Scientist: A tryptophan sits on a strand of our target, a DUF5615 domain-containing protein from Actinomycetota, in a site that also takes in helices and loops. The binder is a nanobody.

The target sequence is: MRLLLDEMLSRSIAEGLRRRGHDAIALTEDPSWVSLGDAEVLDLARTERRALVTNNVADFRALHLQATEPSAAGHFGIIFLSSRRRRRKSDTGPIIKALEEMLATHAQDDALANSEAWL

The starting nanobody is: QVQLQESGGGLVQPGGSLRLSCAASGLSVRGNTMSWYRQAPGKERELVATTEADPPRIQYADSVKGRFTISRDNAKNTVSLQMNSLKPEDTAVYYCNLEHRFTSYSVFYWGQGTQVTVSS

Predicted starting complex, target first:
Amino acid sequence: MRLLLDEMLSRSIAEGLRRRGHDAIALTEDPSWVSLGDAEVLDLARTERRALVTNNVADFRALHLQATEPSAAGHFGIIFLSSRRRRRKSDTGPIIKALEEMLATHAQDDALANSEAWL
Amino acid sequence: QVQLQESGGGLVQPGGSLRLSCAASGLSVRGNTMSWYRQAPGKERELVATTEADPPRIQYADSVKGRFTISRDNAKNTVSLQMNSLKPEDTAVYYCNLEHRFTSYSVFYWGQGTQVTVSS
Repeated sequence: MRLLLDEMLSRSIAEGLRRRGHDAIALTEDPSWVSLGDAEVLDLARTERRALVTNNVADFRALHLQATEPSAAGHFGIIFLSSRRRRRKSDTGPIIKALEEMLATHAQDDALANSEAWL
Repeated sequence: QVQLQESGGGLVQPGGSLRLSCAASGLSVRGNTMSWYRQAPGKERELVATTEADPPRIQYADSVKGRFTISRDNAKNTVSLQMNSLKPEDTAVYYCNLEHRFTSYSVFYWGQGTQVTVSS
């Protein structure tokens, strides 16, 4: 499974996952992805065959519902950070560990297709 | 690899009945929380009924209590929704959901949905 991290998450999470041999990238690491709206972010994740990691539950739950309507294009998974997870740089270690456990369990790119996960 | 496939939707008159079925593959319905959700056009998806496995617990939305019955068949790896006394307000796409709890996270798997239309 390959990951795309939302712009609100520290790029050090993606960097840490890559040091551990995982395919992860943050939106903040590619200049061509500056100023994308939430719908464009989910579409980018879909075309890249990546699961999206985000703390923006309300907006991406709404987009999940649209993407999973009959005849819609779908997505490769949306991974929400629970309220017990912190998104500040000091908390990146626990987030990296939880994502690594998930990546070990769900190896295929489509393992979480059209699914929602909660860390 | 986890797949949920709904069936049994259709067009029915008010006061009629339908039975929805959800077939699971890639995971067992045994030991997992199974639910039915519905979504009408322009509305948020809402929980209709849920059946938890351990401890066993069944819950219904207030709007369907006494009319709808959720059941599971572990041998067939299915969950069903018997819908009686149907009303126009029950018109929606009905989605099967499986919640699987891992050690440090949960995954919610969704079916593609089945249309239920209650109209004269």

How does it meet that tryptophan?

Colleague: Through its CDR3 loop. Numbering sequentially along each chain, not by an antibody scheme, binder Ser106 and Phe108 form backbone-to-backbone hydrogen bonds with that tryptophan, Trp118, and target Glu116, respectively. Binder Phe102, Ser104 and Tyr105 meet the target around its Glu101 helix, while framework Arg45 and Trp110 reach target Leu65 and His64. These structures and all the changes in binding we discuss are predictions, not measurements.

Scientist: Call the best design so far the parent. What happens with phenylalanine in place of binder Ser104 and glutamine in place of Tyr109?

Colleague: The pair is predicted to be strongly deleterious. In the parent's CDR3, Ser104 hydrogen-bonds to target Glu101, and Tyr109 only grazes the target around Leu112. The variant cannot be placed reliably, so its contacts offer no explanation.

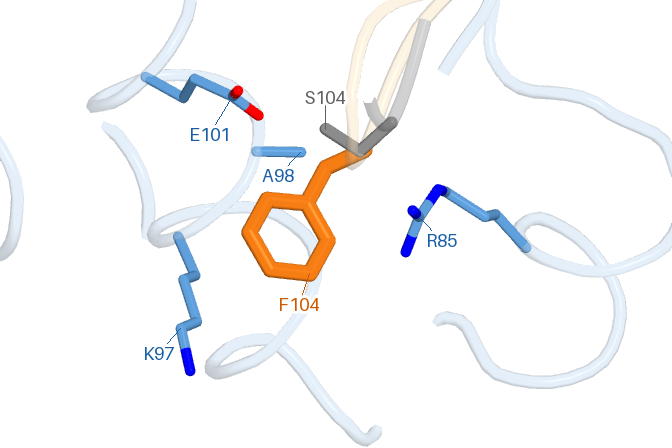
Phenylalanine in place of Ser104, with the old side chain gray, the new one orange and target residues, including Lys97 and Glu101, blue. Throughout, dashed lines are the polar contacts of just the one model drawn; the description keeps to bonds found in a majority of the models.

Scientist: And isoleucine in place of binder Tyr105?

Colleague: That is predicted to be strongly deleterious. The tyrosine lies against target Met102, His106 and Leu119 and hydrogen-bonds to His106. Isoleucine has neither ring nor hydroxyl, which may matter in this parent, but no dependable binding arrangement emerges to show it.

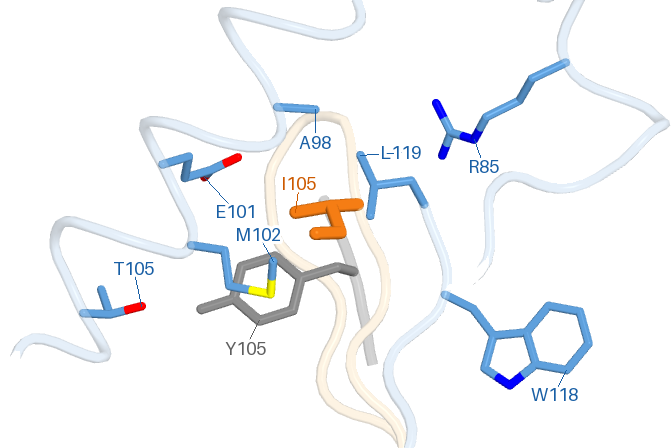
Isoleucine in place of Tyr105, with target Ala98, Met102 and Leu119.

Scientist: What about leucine in place of binder Ser104?

Colleague: It is predicted to be beneficial, and this design becomes the parent. Where serine offers a hydrogen bond to target Glu101, leucine bonds to it through the backbone and rests against Lys97, Ala98 and Glu101. Even charged residues have nonpolar stems, and leucine's shape seems to suit those on this helix.

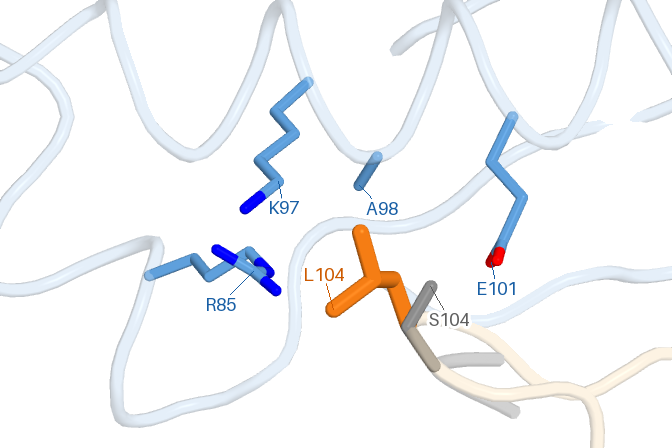
Leucine in place of Ser104, with target Lys97, Ala98 and Glu101.

Scientist: How does threonine in place of binder Phe102 fare?

Colleague: This replacement is predicted to be deleterious. The ring covers target Thr105 and His106, whereas threonine keeps no lasting contact, probably because it is too short. Elsewhere, binder Leu104 and Tyr105 lose their hydrogen bonds to target Glu101 and His106. New contacts from binder Tyr105, Val107 and Tyr109 apparently do not compensate.

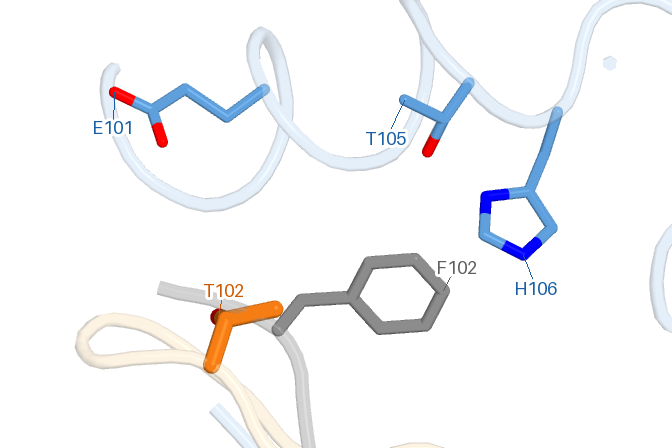
Threonine in place of Phe102, with target Glu101, Thr105 and His106.

Scientist: Suppose the binder has leucine in place of Tyr105 and phenylalanine in place of Tyr109?

Colleague: Together they are predicted to be strongly deleterious. Tyr105 touches target Glu101, Met102, His106 and Leu119, while Tyr109 is peripheral. That makes position 105 the likelier cause, but this trial neither separates the replacements nor yields a trustworthy complex.

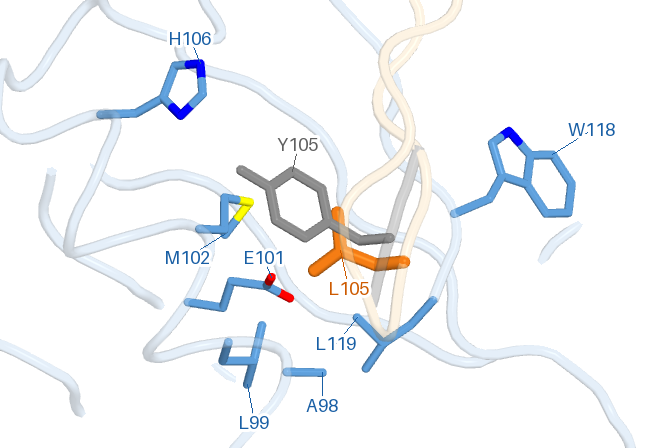
Leucine in place of Tyr105, with target Met102, His106 and Leu119.

Scientist: And isoleucine in place of both Phe102 and Leu104 in the binder?

Colleague: That combination is predicted to be strongly deleterious. It removes the ring beside target Thr105 and His106 and reshapes the side chain beside Lys97, Ala98 and Glu101. Either could unsettle the loop along the helix, though where this variant sits is uncertain.

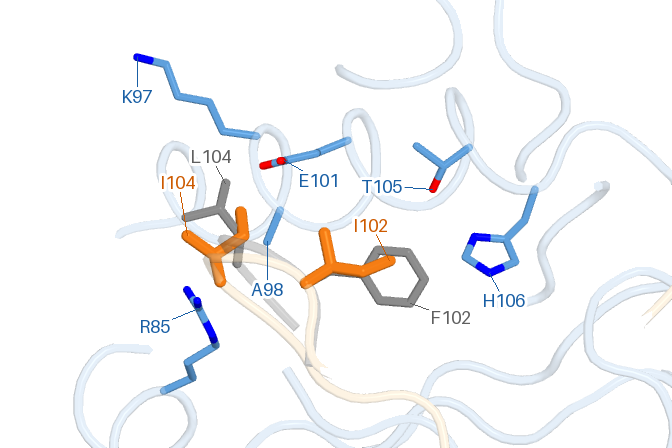
Isoleucine in place of Phe102 and Leu104, with target Ala98, Glu101, Thr105 and His106.

Scientist: What does glycine in place of binder Leu104 do?

Colleague: Glycine is predicted to be deleterious. Leucine's packing against the helix and its backbone bond to target Glu101 disappear, leaving only faint contact with Arg85 and Leu119. Binder Tyr105 also loses touch with Glu101. The missing side chain and a more flexible backbone could both contribute.

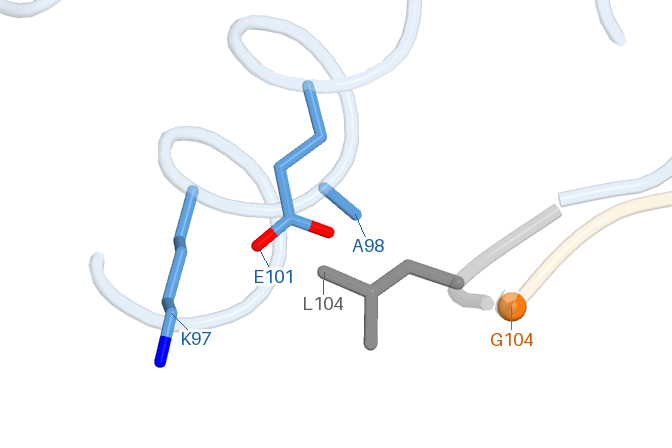
Glycine in place of Leu104, with target Lys97, Ala98 and Glu101.

Scientist: What of histidine in place of binder Thr103, with asparagine in place of Val107?

Colleague: The effect is predicted to be strongly deleterious. In the parent's CDR3, Thr103 just brushes target Glu101, and Val107 sits against target Leu112. A polar amide would plausibly be a poor partner for leucine, but without a credible arrangement, neither replacement can be singled out.

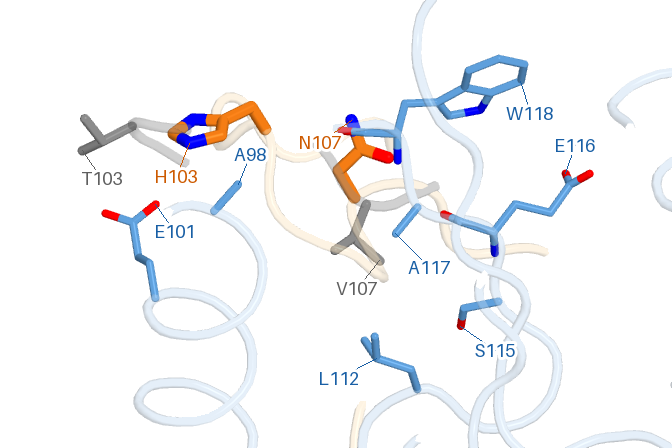
Histidine in place of Thr103 and asparagine in place of Val107, laid onto the parent's pose, with target Glu101, Leu112 and Ala117.

Scientist: And tryptophan in place of binder Val107?

Colleague: It too is predicted to be strongly deleterious. Valine meets target Leu112 from between the two binder residues that pair with the target strand. A bulky indole may not fit there, although the variant's position is too uncertain to confirm crowding.

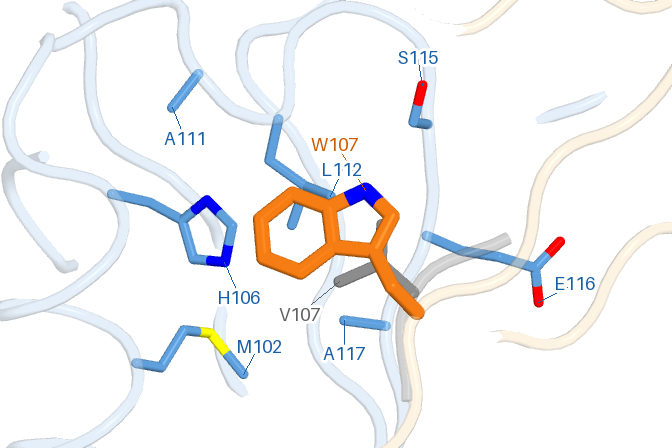
Tryptophan in place of Val107, with target Met102, Leu112 and Ala117.

Scientist: What happens with isoleucine in place of binder Leu104, on its own?

Colleague: Even alone, it is predicted to be strongly deleterious. Isoleucine still touches target Ala98 and Glu101 but loses Lys97, and its backbone bonds to Arg85 instead of Glu101. Binder Tyr105 loses its Glu101 contact too. Isoleucine branches closer to the backbone than leucine, so I infer that shape matters here beyond hydrophobicity. This replacement could also be enough to account for the earlier double-isoleucine result.

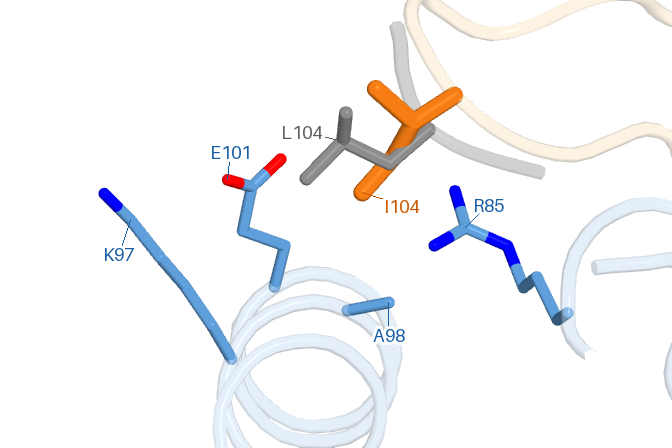
Isoleucine in place of Leu104, with target Arg85, Lys97, Ala98 and Glu101.

Scientist: How about serine in place of binder Leu104 and leucine in place of Phe108?

Colleague: Those are predicted to be deleterious together. Serine hydrogen-bonds to target Glu101 and Arg85 and touches Ala98, but gives up leucine's packing against Lys97 and Glu101. Binder Thr103 gains a backbone bond to Glu101. Leu108 keeps the backbone bond to target Glu116 and lies against both Glu116 and Trp118. The result fits the earlier preference for leucine over serine, although position 108 may contribute.

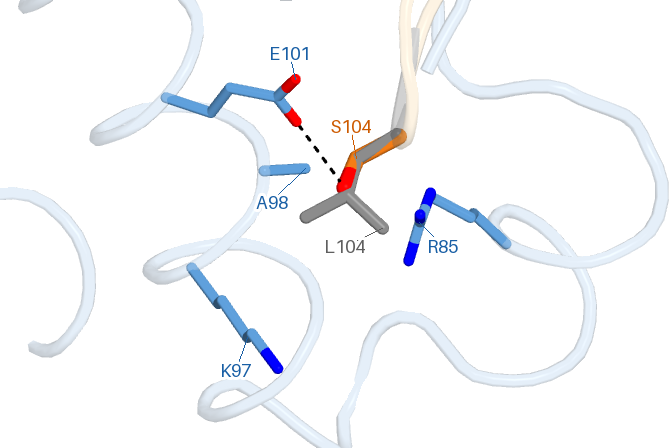
Serine in place of Leu104, with target Arg85, Ala98 and Glu101.

Scientist: And tyrosine in place of binder Phe102?

Colleague: Tyrosine is predicted to be beneficial, and it joins Leu104 in the new parent. Its ring meets target Thr105 and His106 as phenylalanine's does, while framework Trp110 gains a hydrogen bond to target His64. The added hydroxyl has no evident bonding partner, so the local contacts do not explain the gain.

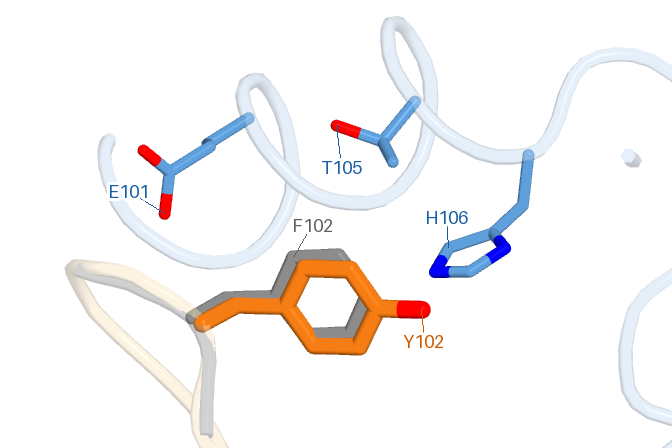
Tyrosine in place of Phe102, with target Glu101, Thr105 and His106.

Scientist: What follows from asparagine in place of binder Tyr109?

Colleague: That replacement is predicted to be deleterious. In this parent the tyrosine rests on target Leu112, and asparagine trades that for a hydrogen bond to Ser115. Bonds from binder Gln1 to the target Asp110 backbone and from binder Trp110 to target His64 also go. The new polar contact seems insufficient to offset those losses.

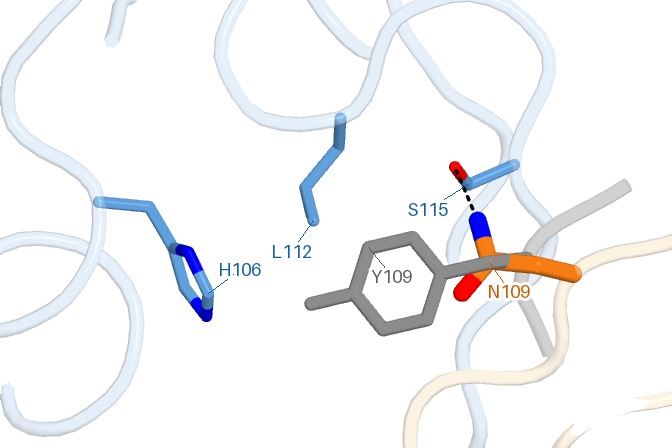
Asparagine in place of Tyr109, with target His106, Leu112 and Ser115.

Scientist: And glutamate in place of binder Tyr105?

Colleague: Glutamate is predicted to be strongly deleterious. The tyrosine's target neighbours include nonpolar Met102 and Leu119 and acidic Glu101, so a carboxylate would probably face both burial and repulsion. That is inferred from the parent, since the variant has no reliable placement.

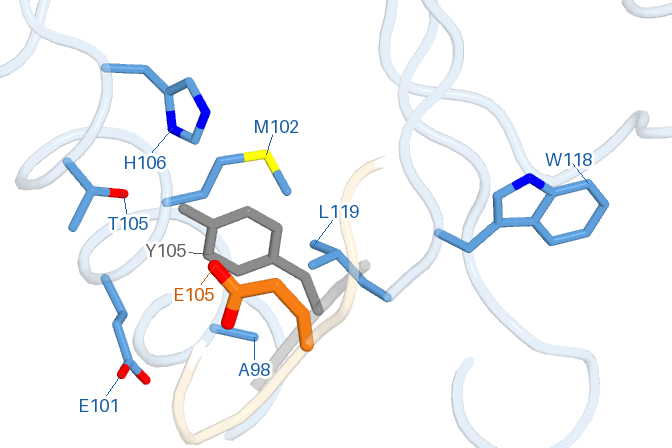
Glutamate in place of Tyr105, with target Glu101, Met102 and Leu119.

Scientist: What about phenylalanine in place of binder Leu104, with alanine in place of Ser106?

Colleague: This pairing is predicted to be strongly deleterious. Phenylalanine reaches target Ala98 and Glu101 but lacks leucine's Lys97 contact and backbone bond to Glu101. Alanine preserves serine's backbone bond to target Trp118. The visible losses point toward position 104, though the serine hydroxyl might also matter to the loop.

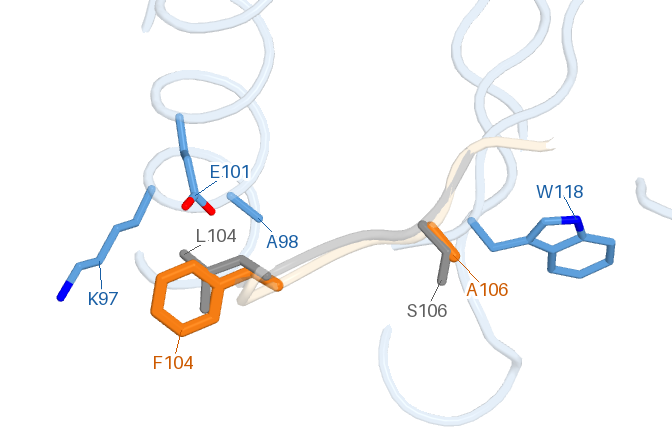
Phenylalanine in place of Leu104 and alanine in place of Ser106, with target Lys97, Glu101 and Trp118.

Scientist: How does the binder fare with isoleucine in place of Tyr105 and serine in place of Phe108?

Colleague: The two are predicted to be beneficial together, and both carry forward. Isoleucine gives up tyrosine's contacts with target His106, keeps Glu101, Met102 and Leu119, and adds Ala98 and a backbone bond to Glu101. Serine loses the ring's contact with target Trp118 but retains the backbone bond to Glu116. Binder Gln1 gains contacts with target Asp110 and Ala111, and binder Thr103 a backbone bond to Glu101. Meanwhile, binder Val107 and Tyr109 leave target Leu112, and Trp110 loses its bond to target His64.

Scientist: How does that square with the earlier trial of isoleucine there?

Colleague: The context differs: the binder now has Tyr102, Leu104 and Ser108. Any of them might help the loop accommodate isoleucine, so neither new replacement gets the credit alone.

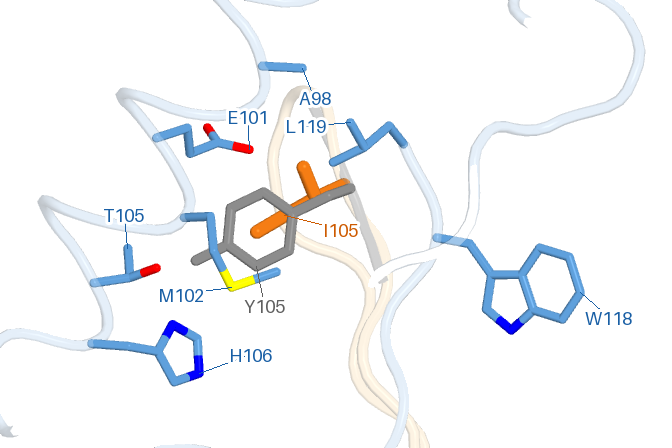
Isoleucine in place of Tyr105, with target Ala98, Glu101, Met102 and Leu119.

Scientist: What does glutamate in place of binder Arg30 do?

Colleague: It is predicted to be neutral, so the parent stays. This position is in CDR1, and neither side chain makes sustained contact with the target, which probably explains why reversing the charge changes so little.

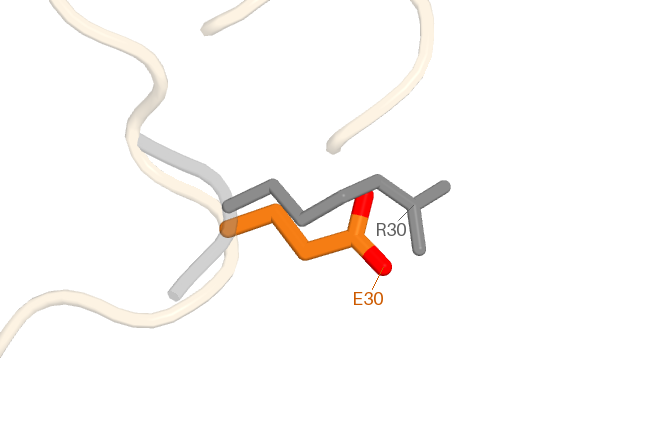
Glutamate in place of Arg30, with no target residue near enough to draw.

Scientist: And threonine in place of binder Ser28?

Colleague: This one is also predicted to be neutral, and it is not kept. Neither residue engages the target steadily from this CDR1 position, so the extra methyl group presumably has nothing to meet.

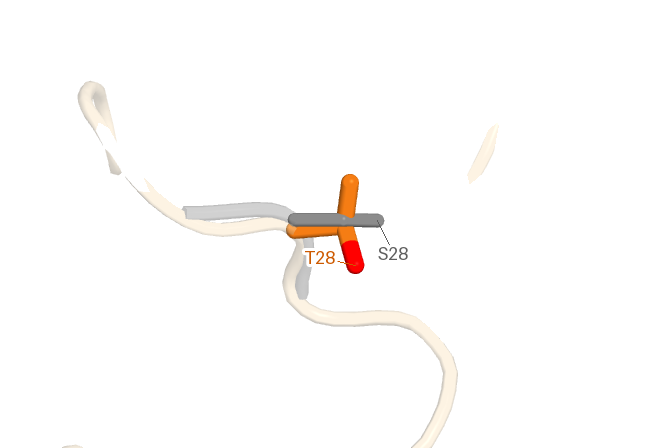
Threonine in place of Ser28, with no target residue close enough to show.

Scientist: Which design is best overall?

Colleague: The one carrying Tyr102, Leu104, Ile105 and Ser108. Its modelled interface is confident, and relative to the start its replacements are together predicted to be strongly beneficial.

Its sequence is: QVQLQESGGGLVQPGGSLRLSCAASGLSVRGNTMSWYRQAPGKERELVATTEADPPRIQYADSVKGRFTISRDNAKNTVSLQMNSLKPEDTAVYYCNLEHRYTLISVSYWGQGTQVTVSS

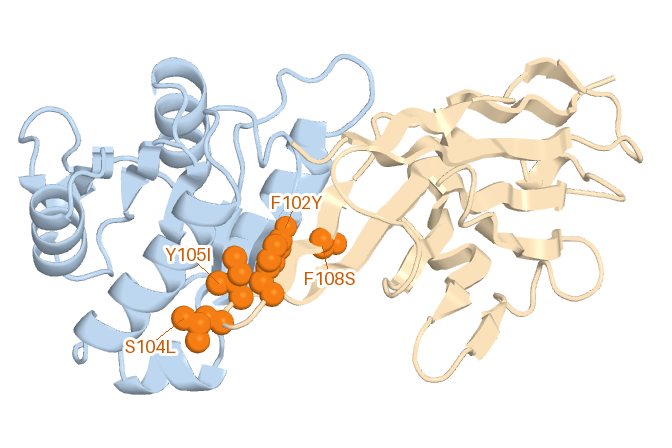
The whole final complex, with the target pale blue, the binder pale orange and side chains that differ from the start as orange spheres.

Scientist: So what does this target want from a binder?

Colleague: The predictions favor a CDR3 that pairs with the target strand while laying side chains along the neighbouring helix. Binder positions 106 and 108 supply backbone bonds to target Trp118 and Glu116, and in the best design serine suffices at both. Position 102 favors an aromatic ring, preferably tyrosine, against target Thr105 and His106. Position 104 favors leucine against target Lys97, Ala98 and Glu101. Position 105 suits a largely nonpolar side chain against target Met102 and Leu119, though isoleucine is favored only alongside the other retained replacements.

Binder Val107 and Tyr109 are worth keeping, and end up against target Ala117 and His106. Framework Gln1, Arg45, Val93 and Trp110 add contacts whose importance is untested, while the CDR1 replacements offer no predicted gain.

The predictions argue against threonine at binder position 102, glycine or isoleucine at 104, negative charge at 105, tryptophan's bulk at 107 and asparagine at 109. Above all, they favor side chains whose shape fits the target helix, judged together with their neighbours in the loop.